The starting design is a 69-residue minibinder with three helices. It lays helix 1 across strands and loops of its target, the LexA repressor from Oxalobacteraceae.

Target sequence: MYQYRRDRLLALIREHYDNTRKKISDVSGWSEARISQILSPTYREGRAFSEKIARKLEADLQLDSMYFDQGAAPDQAAMAARALAGVQPVVVEDGEDERFYPIRKVKLRLSAGITGFAIEPETHDGSTISVPRSWVERNGYHPEKLVAIKVKGESMEPALYEDDVVIINTADNRPADGIVFAINYEGEPVVKRMARDIGEWWLTSDNPDQRKYHRKLCRGNECLIVGRVVRKESDRI

Starting binder sequence: SEEFYQNLLRSLLILNGYFQYDVAQGQYDEEDVKEFKRTAEEIIEMAKRGESEEKVLDALDDLEEKFGR

Modelled complex:
């Protein structure tokens, strides 16, 4: 079964993605490394391309369910229609739900102890935020590397208001001067502007109330840079 | 290394965010939550006691396959 799935995926990449893993990676939102892992006959003894993984990849590529496990040749009429749609108006104006990626709203909290981190259960509302596919592709983002969080508090006003939703590119986690990041600071998720000063990285707040929102040193395991904030959705005008 | 450990913690943080999302959707029960917590904490301890980076990453990949996207 695993080898059959790998062969089907290789054929798909060859026939529909110009035999290029980057192209299928860009469309699926899966990293090239992950694509290589599931194609490997040796990684995890060739068992990485499990049924669960196959169903997820089918959904992310918008393939029919069980595509990778079908024993018969694909329906040639359906394959031809997909190829024509891919060359023809699908690029121009296909269905509206195909024009968006749903980004999961997550909570980025860990309990931090003196000796390390602990994982604690958290309540989650299970919602998503949709972003235009064209925006993701134009910026070279991978949808699987994007997460969303809800802004808490007033520290980043007027740039960000409470209940704004920000999109974080978790692939871009190096500090940069003047840039807004999502950070886990002492176990708590925060959104702050980073600044380089006196040889150190600092978390700064855009709110001018410096008595309430003083800067904090970002160093070590108590300051985990999750990723760069790249988009916001706000009801505040 | 310190950079490896920080990257491990970041990966577990993001994975936990996805896992808790799936728990809220009803995909996992209380025993699954206990297993996820225990396994994630063991991965952290493996790294702290100096187990090879390959072993630590393999354990993280196993956790991600079982409970991740």

None of these binders was made or assayed, and all structures and binding effects are predictions.

On the binder's helix 1, Leu9, Leu13, Ile14 and Tyr18 meet a largely nonpolar surface that includes target Leu108, Val147, Leu224 and Val226. Helix 2 leans on target Phe117 and Ile119, while helix 3 reaches target Ser50. Below, residues belong to the binder unless marked as the target's. Each step is compared with the parent sequence, the best design so far, and only improvements are carried forward.

## Step 1: Positions 6, 16 and 37

What happens on changing Gln6 to Glu and Asn16 to Val in helix 1, with Lys37 to Phe in helix 2?

Predicted binding is reduced. Position 6 loses its hydrogen bond to target Asn221, and position 37 its salt bridge to target Glu120. The binder sits differently, and both new nonpolar side chains only graze target Ile119.

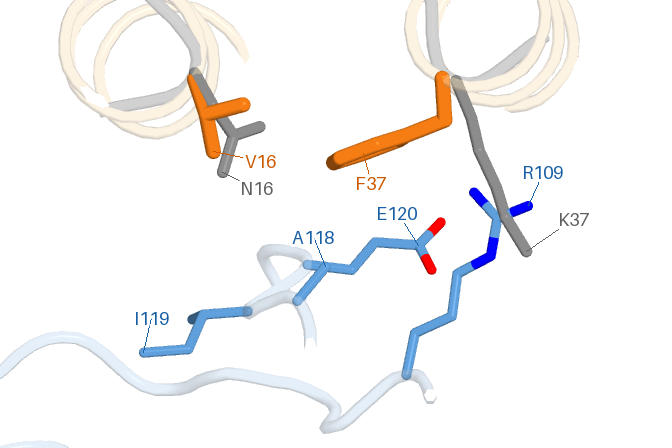
Lys37 to Phe and Asn16 to Val (old side chains gray, new orange) are shown with target Arg109, Ala118, Ile119 and Glu120 (blue). Dashes in these pictures mark polar contacts in a single prediction; the text counts only contacts that most of the models share.

## Step 2: Position 28

How does Tyr28 to Ser, in a binder loop, fare?

Predicted binding is essentially unchanged, although the binder shifts. Neither side chain keeps a contact with the target, which suggests that the ring is dispensable.

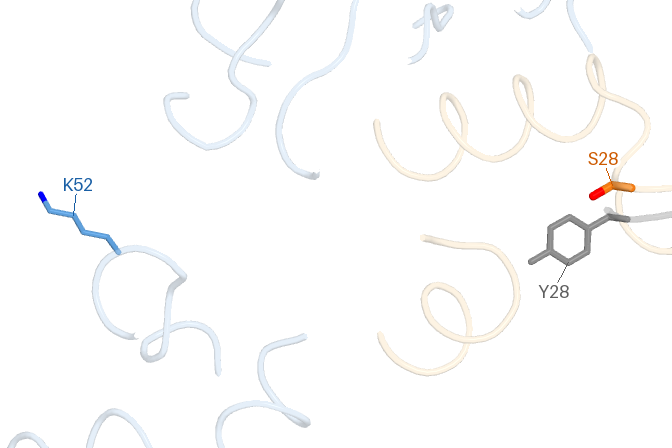
Tyr28 to Ser is shown with target Lys52.

## Step 3: Position 14

What does Ile14 to Thr do in helix 1?

Predicted affinity is much lower. Ile14 rests against target Thr170 and Val226, whereas the variant cannot be placed reliably. Threonine is also branched but is smaller and polar, so this site probably needs nonpolar bulk.

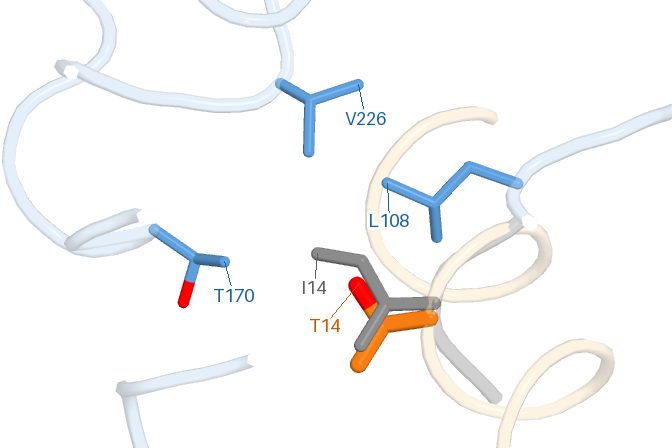
Ile14 to Thr is overlaid on the parent's pose beside target Leu108, Thr170 and Val226.

## Step 4: Position 18

What follows from Tyr18 to Arg, further along helix 1?

The calculation strongly disfavors it and finds no dependable binding arrangement. Tyr18 lies against target Arg104 and Val147 and hydrogen-bonds to the target backbone at Glu144 and Leu146. Arginine removes the ring and would bring a positive charge near target Arg104, a likely source of repulsion.

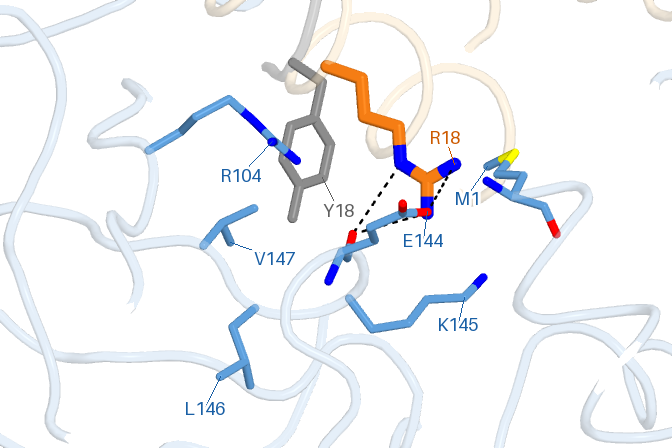
Tyr18 to Arg appears with target Arg104, Glu144, Leu146 and Val147.

## Step 5: Positions 5 and 40

How do Tyr5 to Asn in helix 1 and Ala40 to Lys in helix 2 fare together?

Predicted affinity is lower. Tyr5's contact with target Asn221 and Ala40's with target Ile119 both disappear as the binder takes a different position. Either change could be responsible.

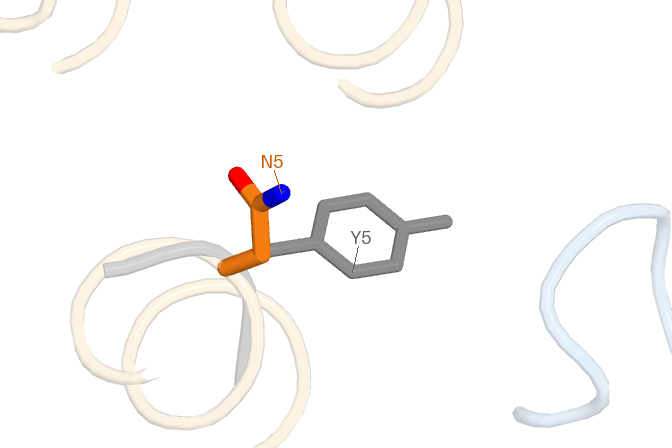
Tyr5 to Asn is shown with no target residue close enough to draw.

## Step 6: Position 24

What is the effect of Ala24 to Glu, late in helix 1?

Predicted binding stays about level. Alanine sits against target His124, which glutamate only brushes. Glu3 gains a salt bridge to target Arg174, perhaps offsetting the contacts lost by Gln25, Lys37 and Ile44.

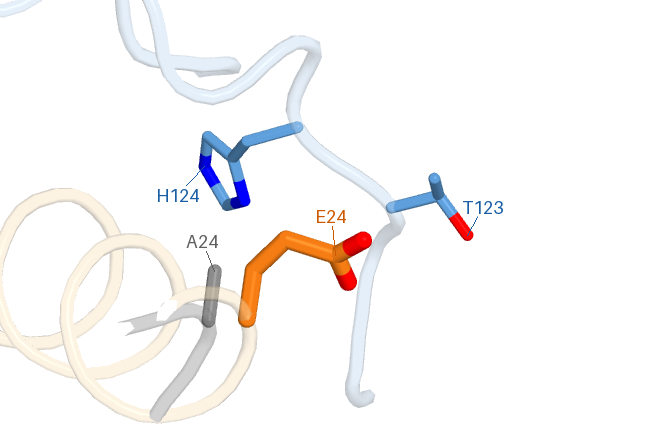
Ala24 to Glu appears beside target Thr123 and His124.

## Step 7: Positions 21 and 66

What comes of Tyr21 to Arg in helix 1 with Lys66 to Glu in helix 3?

The pair is disfavored by the calculation. Tyr21 lies on target Arg104, Gly126 and Ser127 and hydrogen-bonds to that glycine's backbone. Arg21 keeps none of this, and the binder docks differently. Position 66 has no lasting contact in either form, making the lost tyrosine the likelier cause.

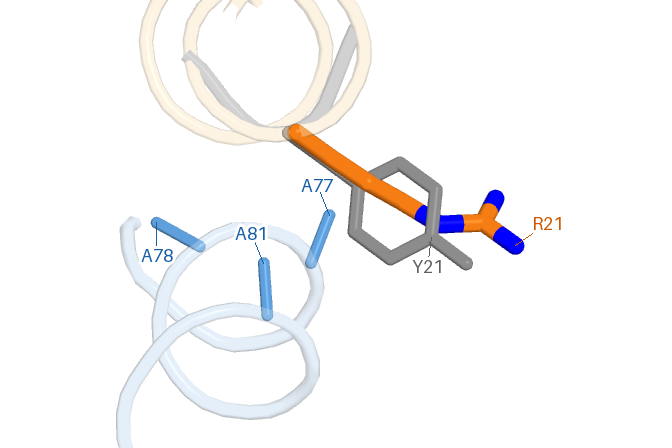
Tyr21 to Arg is shown with target Ala77, Ala78 and Ala81.

## Step 8: Position 18 again

What follows from Tyr18 to Phe?

Predicted binding is improved, and Phe18 enters the parent sequence. The ring still meets target Arg104 and Val147, though the hydrogen bonds to the target backbone are gone. Those bonds may not have repaid the cost of stripping water from tyrosine's hydroxyl.

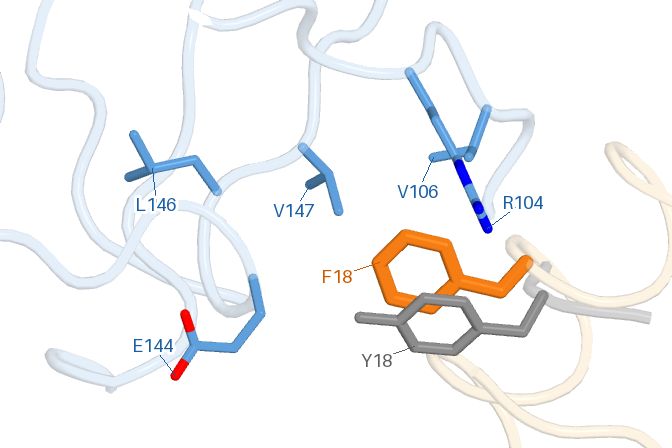
Tyr18 to Phe appears with target Arg104, Val106, Glu144, Leu146 and Val147.

## Step 9: Positions 13 and 45

How do Leu13 to Ile in helix 1 and Glu45 to Arg in helix 2 fare?

Predicted affinity is higher, so both are kept. Like leucine, Ile13 nestles against target Leu108, Leu110 and Asn184, while position 45 loses a faint contact with target Thr115. Elsewhere, Gln6 now reaches target Leu224, and Asn16 and Phe36 reach target Phe117. Isoleucine's branching may adjust the fit, but neither change is tested alone.

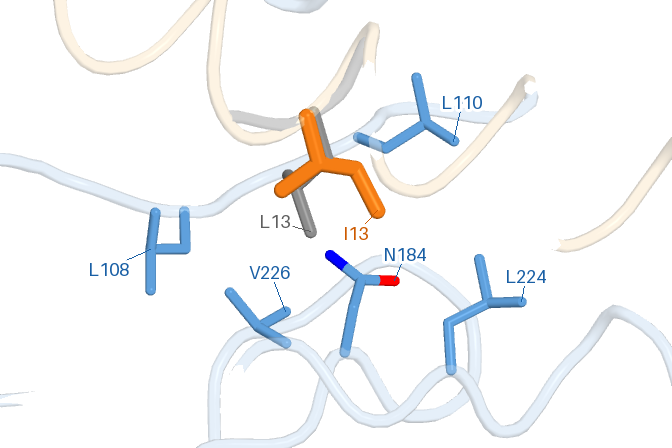
Leu13 to Ile is shown among target Leu108, Leu110, Asn184, Leu224 and Val226.

## Step 10: Positions 3 and 65

What happens with Glu3 to Ala in helix 1 and Glu65 to Asp in helix 3?

The calculation shows little preference. Both sites are peripheral in this parent: position 3 holds no target residue, and either acid at 65 merely skims target Ala33.

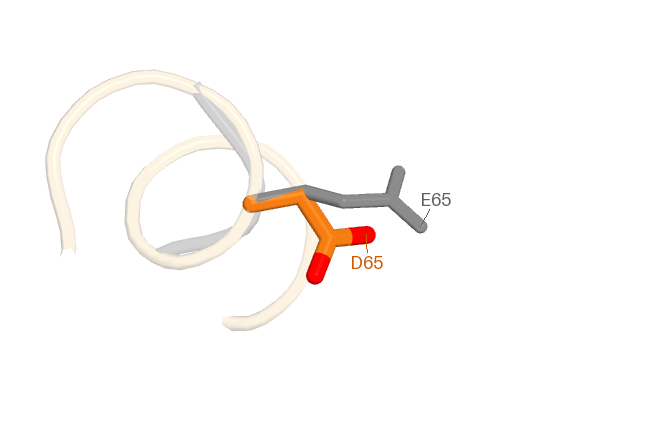
Glu65 to Asp is shown with no target residue in drawing range.

## Step 11: Positions 5, 25 and 64

What do Tyr5 to Phe and Gln25 to Glu in helix 1 do alongside Glu64 to Gln in helix 3?

The calculation favors the trio, which joins the parent sequence. Phe5 keeps the contact with target Asn221, and position 25 gives up hydrogen bonds to target Lys56 and Gly126. Neutral Gln64 settles against target Met1, which glutamate did not hold. As the binder shifts, Asn7 meets target Met66, and Leu57 meets target Lys52 and Arg55.

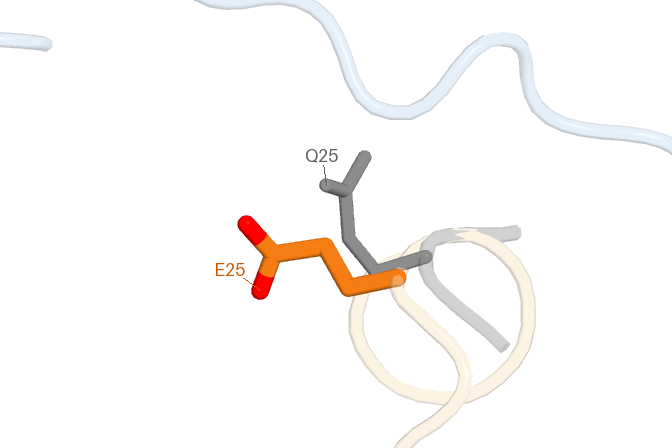
Gln25 to Glu appears with no target residue near enough to draw.

## Step 12: Positions 10, 41 and 45

What results from Arg10 to Asp in helix 1, plus Glu41 to Asp and Arg45 to Glu in helix 2?

Predicted binding is greatly reduced. The old side chains touch the target only lightly, so their contacts do not explain so large a drop. The cause may be indirect: the binder shifts, Phe5 leaves target Asn221, and Gln6 loses its hydrogen bond there.

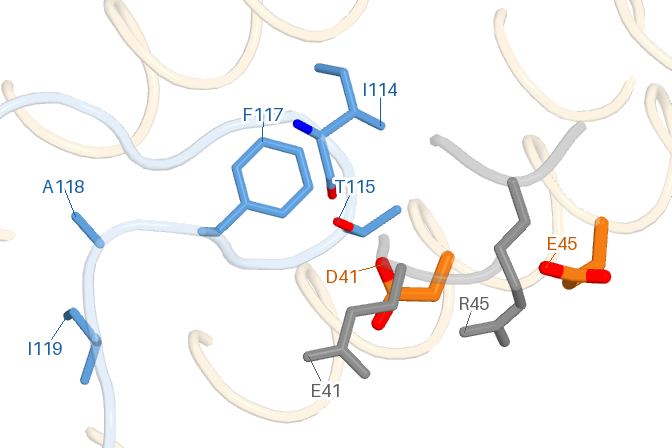
Glu41 to Asp and Arg45 to Glu appear with target Ile114, Thr115, Phe117 and Ile119.

## Step 13: Positions 10, 18 and 64

How do Arg10 to Gln, Phe18 to Arg and Gln64 to Glu fare together?

Predicted affinity is far lower. Gln10 hydrogen-bonds to the target backbone at Thr170 and Val226, and Arg18 does so at target Glu144 and Leu146. However, a like charge replaces the ring beside target Arg104, and position 64 lets go of target Met1. Arg18 probably contributes to the drop, as step 4 suggests.

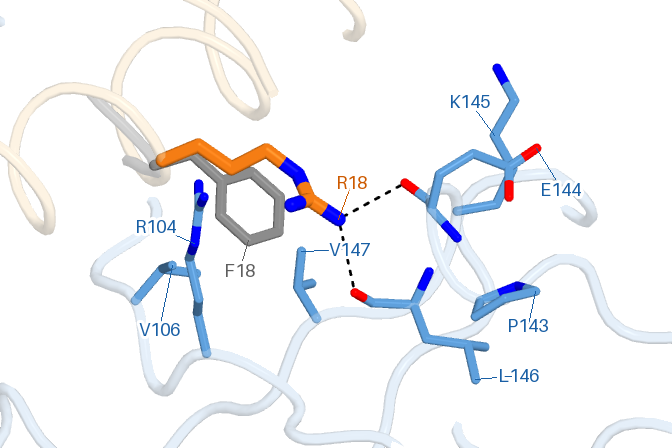
Phe18 to Arg is shown with target Arg104, Glu144, Leu146 and Val147.

## Step 14: Position 7

What does Asn7 to Ile do in helix 1?

It is disfavored by the calculation. Asn7 rests on target Met66, and isoleucine, although a plausible partner for methionine, does not keep that contact. The binder shifts, giving Arg10 hydrogen bonds to the target backbone but drawing Leu57 off target Lys52 and Arg55.

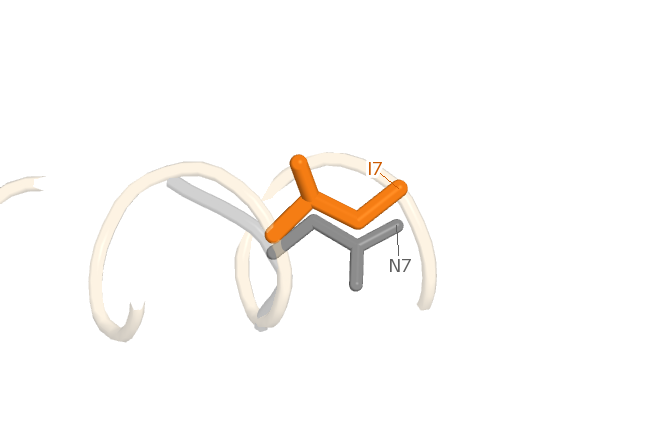
Asn7 to Ile appears with no target residue in drawing range.

## Step 15: Positions 9, 24 and 58

What comes of Leu9 to Phe and Ala24 to Lys in helix 1, with Asp58 to Ser in helix 3?

Together they reduce predicted binding. Leu9 fits against target Leu110 and Leu224, whereas the bulkier ring only grazes target Ile114 and Leu224. Lys24 adds a contact with target Glu122, but Ser58 forfeits the salt bridge to target Lys52. Both shape and charge may matter.

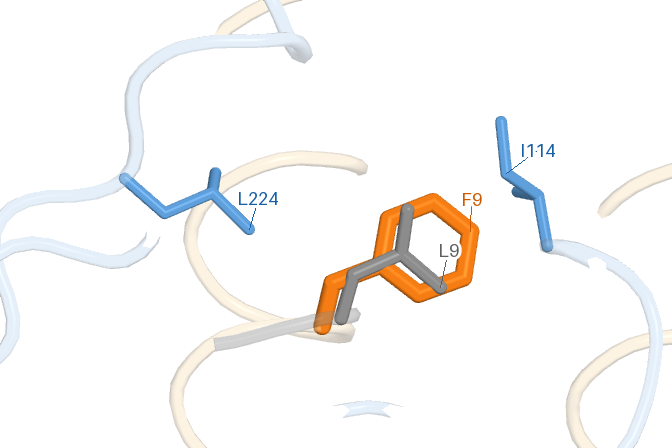
Leu9 to Phe is shown beside target Ile114 and Leu224.

## Step 16: Position 64

What is the effect of Gln64 to Glu alone?

Predicted affinity is lower. The contact with target Met1 disappears, as do those of Asn7 with target Met66 and Leu57 with target Lys52. This reversal isolates one change from step 11 and suggests that the neutral amide helps seat helix 3.

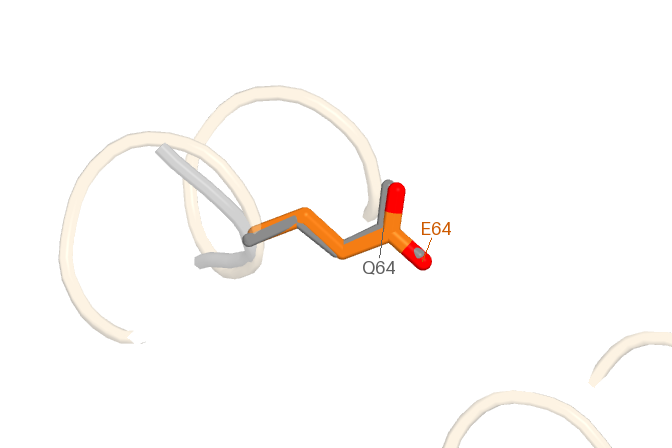
Gln64 to Glu is shown with no target residue close enough to draw.

## What the target wants

The best design comes from step 11, with predicted binding greatly improved over the start. It carries Tyr5 to Phe, Leu13 to Ile, Tyr18 to Phe, Gln25 to Glu, Glu45 to Arg and Glu64 to Gln.

Final binder sequence: SEEFFQNLLRSLIILNGFFQYDVAEGQYDEEDVKEFKRTAEEIIRMAKRGESEEKVLDALDDLQEKFGR

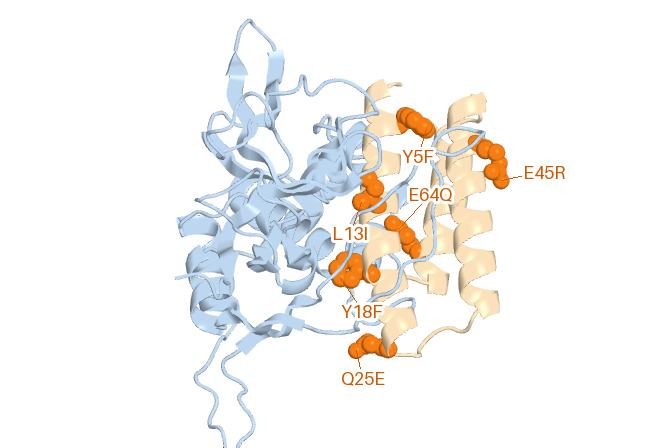
The final complex shows the target in pale blue and the binder in pale orange, with side chains that differ from the start as orange spheres.

The predictions favor a nonpolar stripe on helix 1, with Leu9, Ile13 and Ile14 covering target Leu108, Leu110, Leu224 and Val226. Beyond it they favor aromatic rings against target Arg104: phenylalanine at 18 and probably tyrosine at 21. Early in the helix, Phe5 and Gln6 hold target Asn221, and Asn7 meets target Met66. On helix 3, the favored design pairs acidic Glu54 and Asp58 with target Lys52, lays Leu57 alongside, hydrogen-bonds Asp61 to target Ser50, and sets neutral Gln64 against target Met1.

The predictions argue against threonine at 14, arginine at 18, isoleucine at 7 and glutamate at 64. Aspartate at 10, a ring at 9 and loss of the acid at 58 are also suspect, though each appears only alongside other changes. Overall, the calculation tends to favor preserving close nonpolar packing over adding hydrogen bonds.